The target was a DUF3630 domain-containing protein from Eikenella, or possibly one domain of it.

Target sequence: MRTPFKLNTSLWELPSAHADDISSQYIDTALRQHPCIHLSDYAMAPNADMWAITFQGNDFIVANDLADGLSIRFSDLAQTDWAEELLAIIEPSKAT

Starting minibinder sequence: PSAEELLERLKEISAELIFEAIERLFKEYEKRFGDAPDEKLEELVEDMKEAGVSSEEIAKRLAEYFERLPERLRNFLEQILEEVEEIKKEQ

All structures and effects here were computed, with each verdict resting on a predicted interface's score rather than an experiment.

The first step changed the binder's phenylalanine 33 to tyrosine. Phe33, in helix 2, lay against target strand residues Asp41, Tyr42, Ala43, Met50, Trp51, Ala52 and Ile61. The change was predicted to weaken binding, and the starting design remained the current lead. The variant could not be placed reliably, but the added hydroxyl may have been costly to bury in this largely nonpolar site.

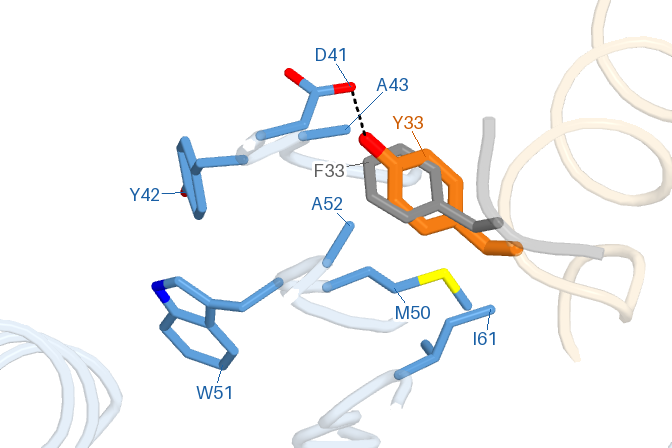
Phenylalanine 33 to tyrosine near Asp41, Met50 and Ile61, with the old side chain gray, the new one orange and target residues blue. In every panel, a dashed line is a polar contact in that particular model; only those that persist from model to model count as bonds in the text.

Next came lysine 11 to alanine, glutamate 28 to serine, alanine 36 to tyrosine and arginine 68 to aspartate. None of the original residues touched the target consistently. Superior by the score, this variant became the current lead. Only Tyr36, in a loop, reached the target, grazing Asn47, while binder Pro37 lost its packing against target Pro46. These contacts did not explain the gain, and no single change could be credited.

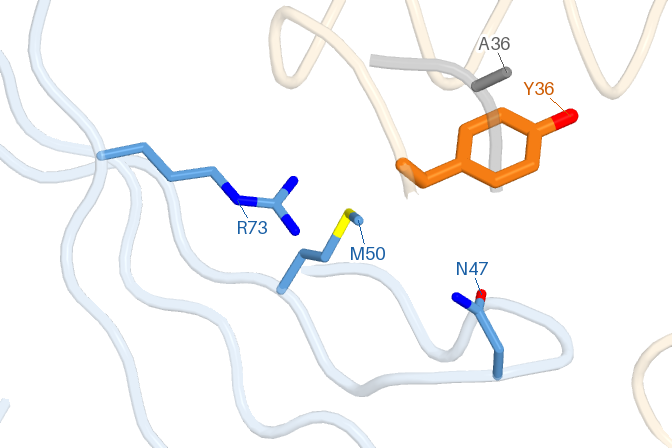
Alanine 36 to tyrosine, with target Asn47, Met50 and Arg73.

Phenylalanine 66 to methionine was then paired with asparagine 75 to serine. Phe66, in helix 4, rested on target Pro46; Asn75, in helix 5, packed against target Met44 and hydrogen-bonded to its backbone. The pair was predicted to be beneficial and was carried forward. Both new residues kept the packing, although the hydrogen bond disappeared. Binder Tyr29 shifted from Pro46 to target Ala43 and Met50, so the less bulky side chains may have let the helices settle more closely.

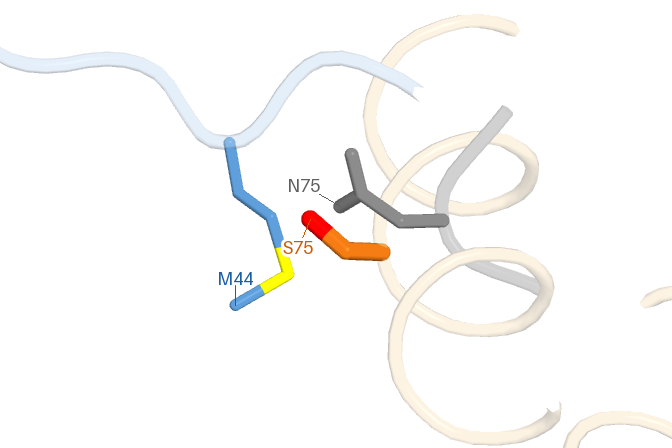
Asparagine 75 to serine beside target Met44.

The following step combined arginine 32 to isoleucine, phenylalanine 33 to tryptophan, glycine 34 to alanine and proline 37 to phenylalanine. Arg32 formed a salt bridge with target Asp41 and a hydrogen bond to the Tyr42 backbone, and Phe33 occupied its strand site. Gly34 brushed target Asn8 and Leu11, and Pro37 brushed Asn47 and Asp65. The variant was far inferior by the score and was discarded. No dependable pose emerged. Lost charge pairing, an oversized ring or a stiffer loop could each have contributed.

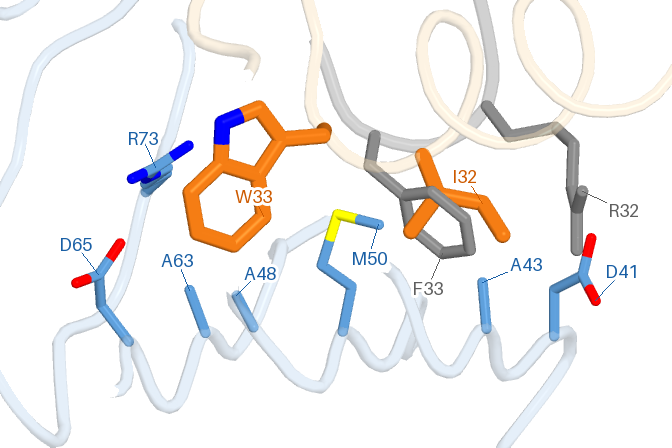
Phenylalanine 33 to tryptophan and arginine 32 to isoleucine, with target Asp41, Ala43, Met50 and Arg73.

Aspartate 35 to threonine was tried with arginine 72 to tyrosine. Asp35, in the loop, touched target Leu7. Arg72, in helix 5, packed on target Met44 and Leu66, hydrogen-bonded to the Ala45 backbone and formed a salt bridge with Asp49. Together the changes were predicted to be deleterious and were dropped. Thr35 only skimmed Leu7 and nearby residues. Tyr72 kept the packing, added Pro46 and hydrogen-bonded to Asp49, but lacked the charge pairing and backbone bond. Either change could have been responsible.

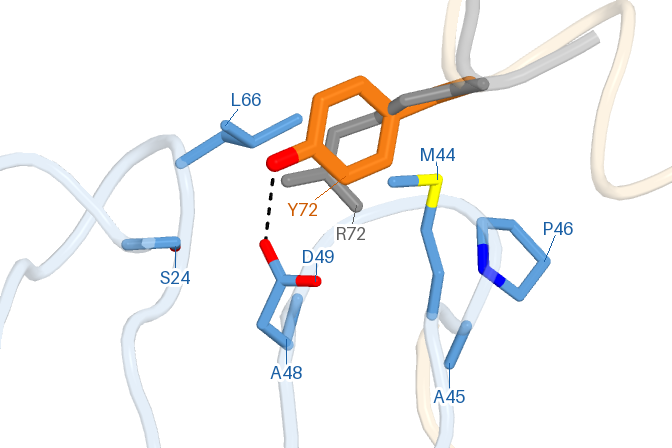
Arginine 72 to tyrosine among target Met44, Pro46, Asp49 and Leu66.

Another step joined methionine 66 to phenylalanine with arginine 72 to tyrosine. Met66 lay on target Pro46, and Arg72 bridged Met44, Ala45, Asp49 and Leu66. Binding was predicted to weaken sharply, so the current lead stood. Phe66 still touched Pro46 and Tyr72 hydrogen-bonded to Asp49, but binder Tyr29 left target Ala43 and Met50 for Pro46. This reversal of its earlier shift suggested that methionine at 66 helped seat Tyr29, although the changes were not separated.

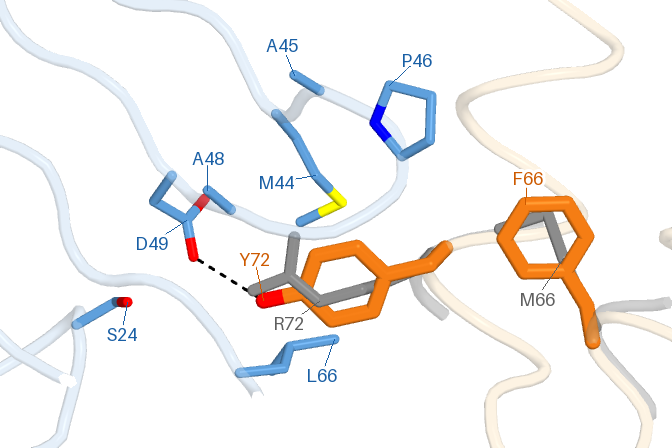
Arginine 72 to tyrosine and methionine 66 to phenylalanine, with target Met44, Pro46, Asp49 and Leu66.

Proline 37 to arginine was tested alone. This loop proline made only glancing contact with target Asn47 and Asp65. The change was predicted to strengthen binding and entered the current lead. Arg37 made a backbone hydrogen bond with Asn47, and neighboring Tyr36 now packed on target Ala45 and Met50. Proline restricts the backbone and lacks an amide hydrogen, so its removal may have mattered more than the new charge.

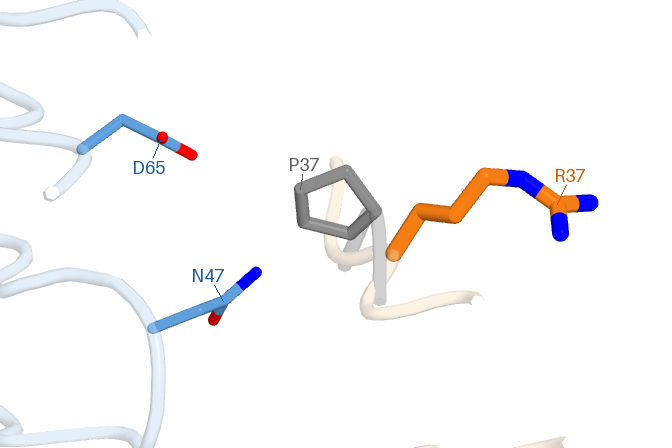
Proline 37 to arginine near target Asn47 and Asp65.

Arginine 72 to tyrosine was then made by itself. In the current lead, Arg72 packed on target Met44 and Leu66, paired with Asp49 and hydrogen-bonded to the backbones of Ala45 and Ala48. The change was predicted to be neutral, and arginine stayed. Tyr72 preserved the packing and hydrogen-bonded to Asp49, apparently an adequate substitute. This cast suspicion on its partner changes in the earlier pairs, though those were made before Arg37 arrived.

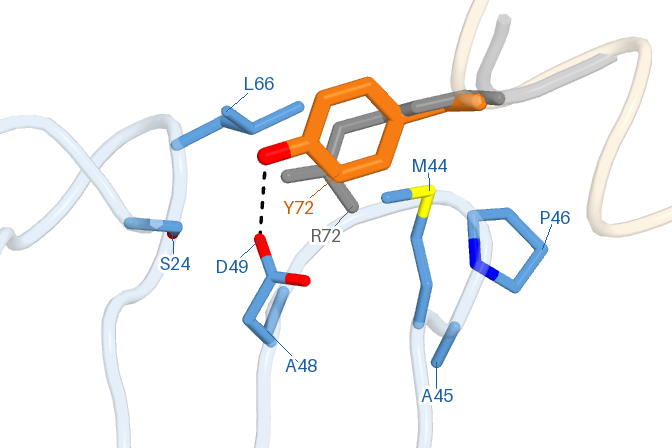
Arginine 72 to tyrosine beside target Met44, Ala45, Ala48, Asp49 and Leu66.

Tyrosine 36 to phenylalanine accompanied arginine 72 to alanine. Tyr36 packed on target Ala45 and Met50 and hydrogen-bonded to Asn47, while Arg72 reached from Met44 to Asp49 and Leu66. The pair was predicted to be strongly deleterious and was set aside. Phe36 touched Ala45 and Pro46 but lost Met50 and the hydrogen bond. Ala72 retained only Met44, and binder Phe33 lost target Ala52. Both positions had given up polar bonds and packing, so both plausibly contributed.

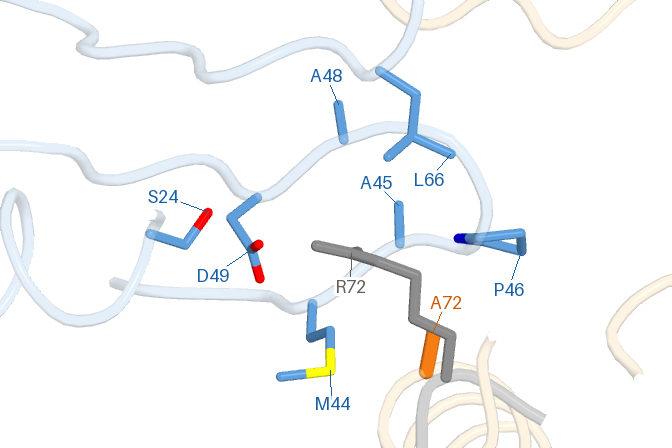
Arginine 72 to alanine, with target Met44, Asp49 and Leu66.

The next step brought tyrosine 36 to lysine, aspartate 38 to alanine, glutamate 67 to serine and aspartate 68 to arginine, all in loops. Tyr36 contacted target Ala45, Asn47 and Met50, Asp38 lay against Asn47, and the others had no lasting target contact. By the score the variant was far inferior, and it was not kept. Its position on the target was uncertain. Losing the Tyr36 ring was one plausible cause, and the marked shift toward positive charge another.

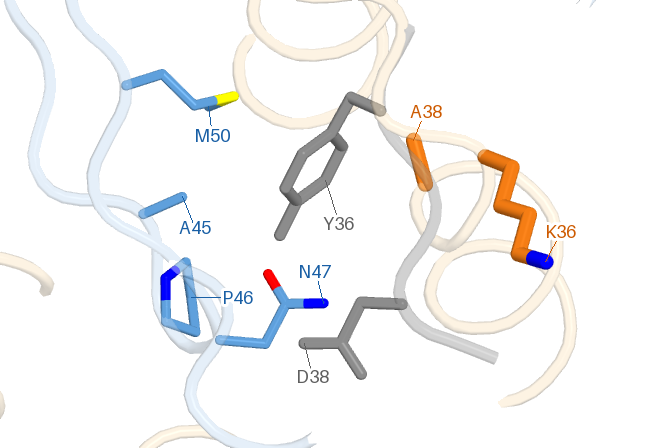
Tyrosine 36 to lysine and aspartate 38 to alanine, overlaid on the current lead's pose near target Ala45, Asn47 and Met50.

Tyrosine 29 to arginine was combined with glutamate 71 to glycine. Tyr29, in helix 2, covered target Ala43, Ala45 and Met50, and Glu71, in helix 5, leaned on Met44. A large loss of binding was predicted, leaving the current lead in place. Arg29 kept only Ala45, and Gly71 had no stable contact. Despite new packing by binder Tyr36 and Arg72, binder residues 33 to 35 lost contacts with target Arg73, Asn8 and Leu7. Arginine probably suited the nonpolar patch poorly, and glycine may have destabilized its helix.

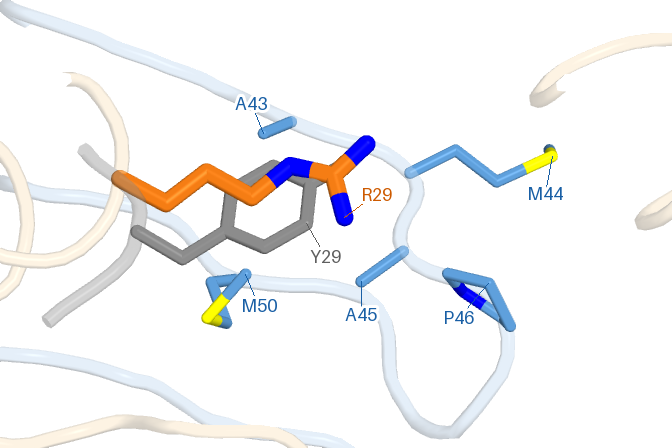
Tyrosine 29 to arginine over target Ala43, Ala45 and Met50.

Phenylalanine 33 to isoleucine followed. Besides filling its strand site, Phe33 now made a backbone hydrogen bond with target Arg73. The change was predicted to weaken binding greatly and was rejected. Ile33 touched only Met50, and binder Tyr29 slid from target Ala43 to Pro46. Hydrophobicity alone seemed insufficient, as the short, branched side chain lacked the ring's reach.

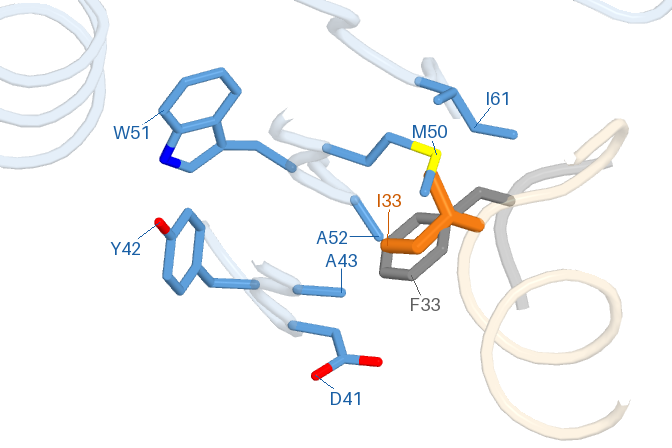
Phenylalanine 33 to isoleucine, with target Asp41, Ala43, Met50, Ala52 and Ile61.

Phenylalanine 33 to leucine put another aliphatic residue where the ring met target Met50, Ile61 and their neighbors. This too proved far inferior by the score, and phenylalanine remained. Leu33 kept the Arg73 backbone bond but packed only on Met50; binder Tyr29 lost target Ala43, and Tyr36 lost Met50. Since leucine favors helices, the likelier problem with both substitutions was an underfilled site.

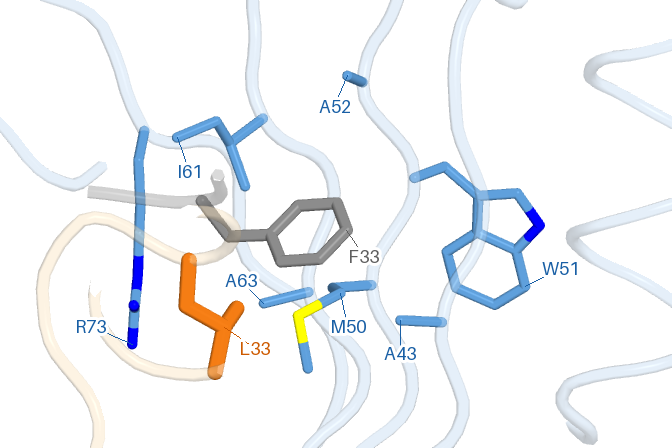
Phenylalanine 33 to leucine near target Met50, Ile61 and Arg73.

Glutamate 71 to arginine reversed the charge of a residue resting on target Met44. The predicted effect was neutral, and the current lead was unchanged. Arg71 scarcely touched Met44, suggesting that neither this contact nor the charge mattered much.

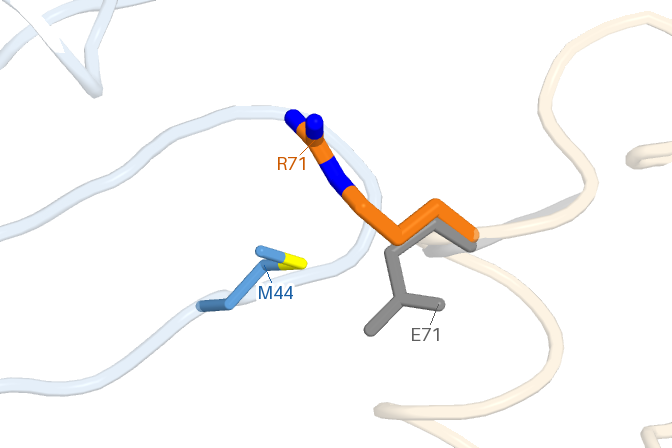
Glutamate 71 to arginine beside target Met44.

A further step made tyrosine 29 to tryptophan, aspartate 38 to threonine, serine 75 to phenylalanine and phenylalanine 76 to tryptophan. Tyr29 covered target Ala43, Ala45 and Met50, while Asp38, Ser75 and Phe76 touched Asn47, Met44 and Pro46, respectively. The combination was predicted to be highly deleterious and went no further. Trp29 traded Ala43 and Met50 for Pro46, and the others kept their partners. Backbone hydrogen bonds from binder residues 33, 34 and 37 vanished, as though the added bulk had propped the interface open.

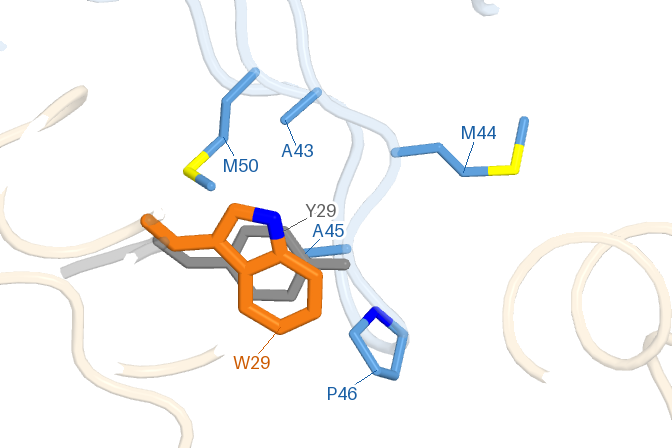
Tyrosine 29 to tryptophan, with target Ala43, Ala45, Pro46 and Met50.

Phenylalanine 33 to arginine came with methionine 66 to histidine, serine 75 to lysine and phenylalanine 76 to leucine. Phe33 filled the strand site, Met66 and Phe76 lay against target Pro46, and Ser75 touched Met44. Predicted binding fell steeply, and none of the changes was retained. No credible arrangement was found. Placing polar or charged groups against nonpolar surfaces was a likely cost, but its source could not be isolated.

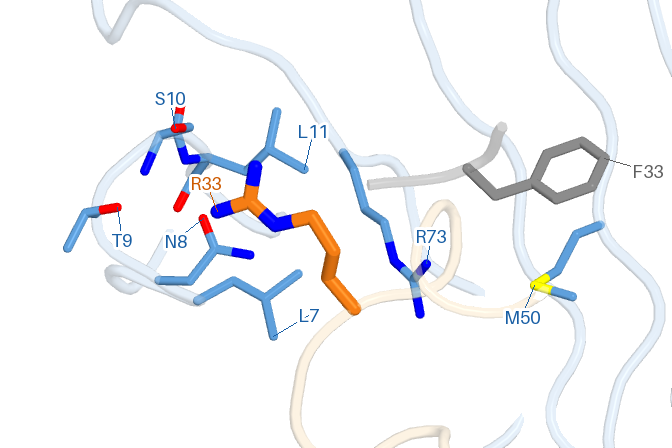
Phenylalanine 33 to arginine, overlaid on the current lead's pose with target Leu7, Asn8, Met50 and Arg73.

Phenylalanine 33 to tyrosine returned, now with phenylalanine 76 to glutamine. The original rings packed on the target's strand site and Pro46, respectively. The variant was inferior by the score and was not adopted. Tyr33 kept much of the packing and hydrogen-bonded to target Asp41 and the Tyr42 and Ala43 backbones, but binder Arg32 lost its bond to Tyr42. Gln76 still touched Pro46. The new hydrogen bonds may not have repaid the cost of burying a hydroxyl, though glutamine could also have contributed.

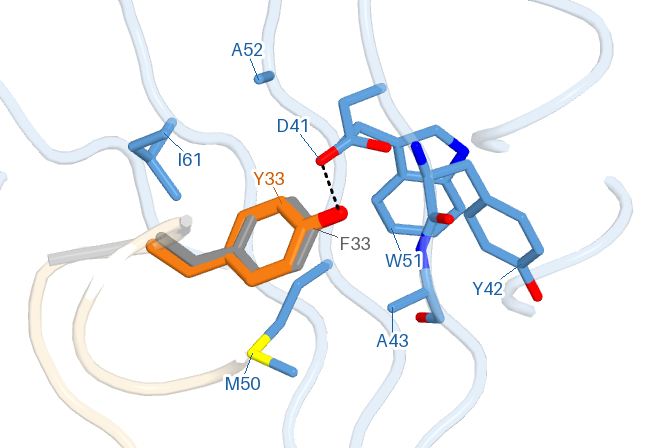
Phenylalanine 33 to tyrosine among target Asp41, Tyr42, Ala43, Met50 and Ile61.

Phenylalanine 33 to asparagine was paired with arginine 72 to lysine. Phe33 sat against the target strands, and Arg72 engaged Met44, Ala45, Ala48, Asp49 and Leu66. The changes were predicted to weaken binding severely, so the current lead held. The variant had no reliable pose. Small, polar asparagine probably left the Phe33 site unfilled, and lysine's share of the loss remained unknown.

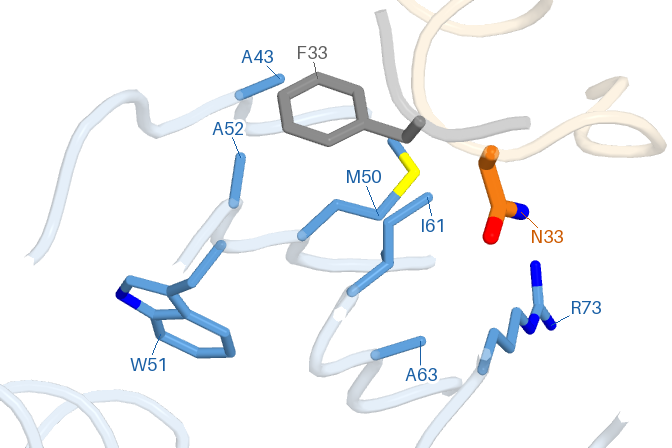
Phenylalanine 33 to asparagine, with target Ala43, Met50, Ile61 and Arg73.

The best design overall was the one reached with proline 37 to arginine, which also carried Ala11, Ser28, Tyr36, Met66, Asp68 and Ser75. It was far superior to the start by the score, and its interface was predicted with confidence.

Final sequence: PSAEELLERLAEISAELIFEAIERLFKSYEKRFGDYRDEKLEELVEDMKEAGVSSEEIAKRLAEYMEDLPERLRSFLEQILEEVEEIKKEQ

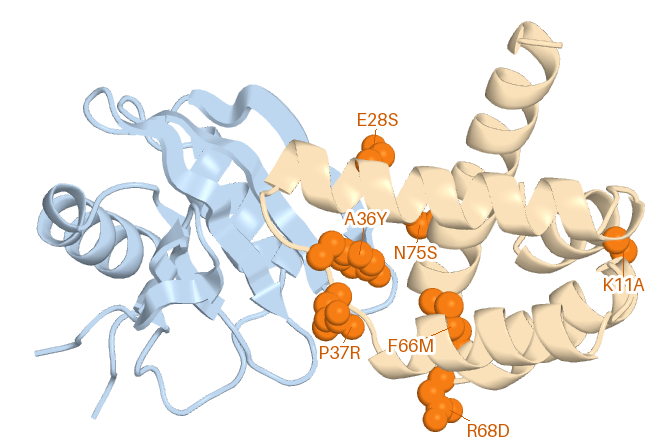
The final complex, with the target pale blue, the binder pale orange and side chains that differ from the start as orange spheres.

Above all, the predictions favored phenylalanine at binder position 33, against the target strands around Met50 and Ile61. They supported flanking it with tyrosines at 29 and 36, covering target Ala43, Ala45 and Met50, and with Arg32 paired to target Asp41, although those positions were only changed in combinations. Arginine was preferred to proline at 37, probably because it freed the loop to meet target Asn47.

Around target Met44 and Pro46, the favored set was methionine at binder position 66, a small serine at 75 and phenylalanine at 76, again on evidence from combined changes. Position 72 appeared to need a long side chain that could pack on target Met44 and Leu66 while bonding to Asp49, as arginine and tyrosine both did, whereas 71 tolerated either charge. The predictions argued against aliphatic or polar replacements for Phe33 and, less directly, against positive charges in place of the flanking tyrosines or extra bulk near target Met44 and Pro46.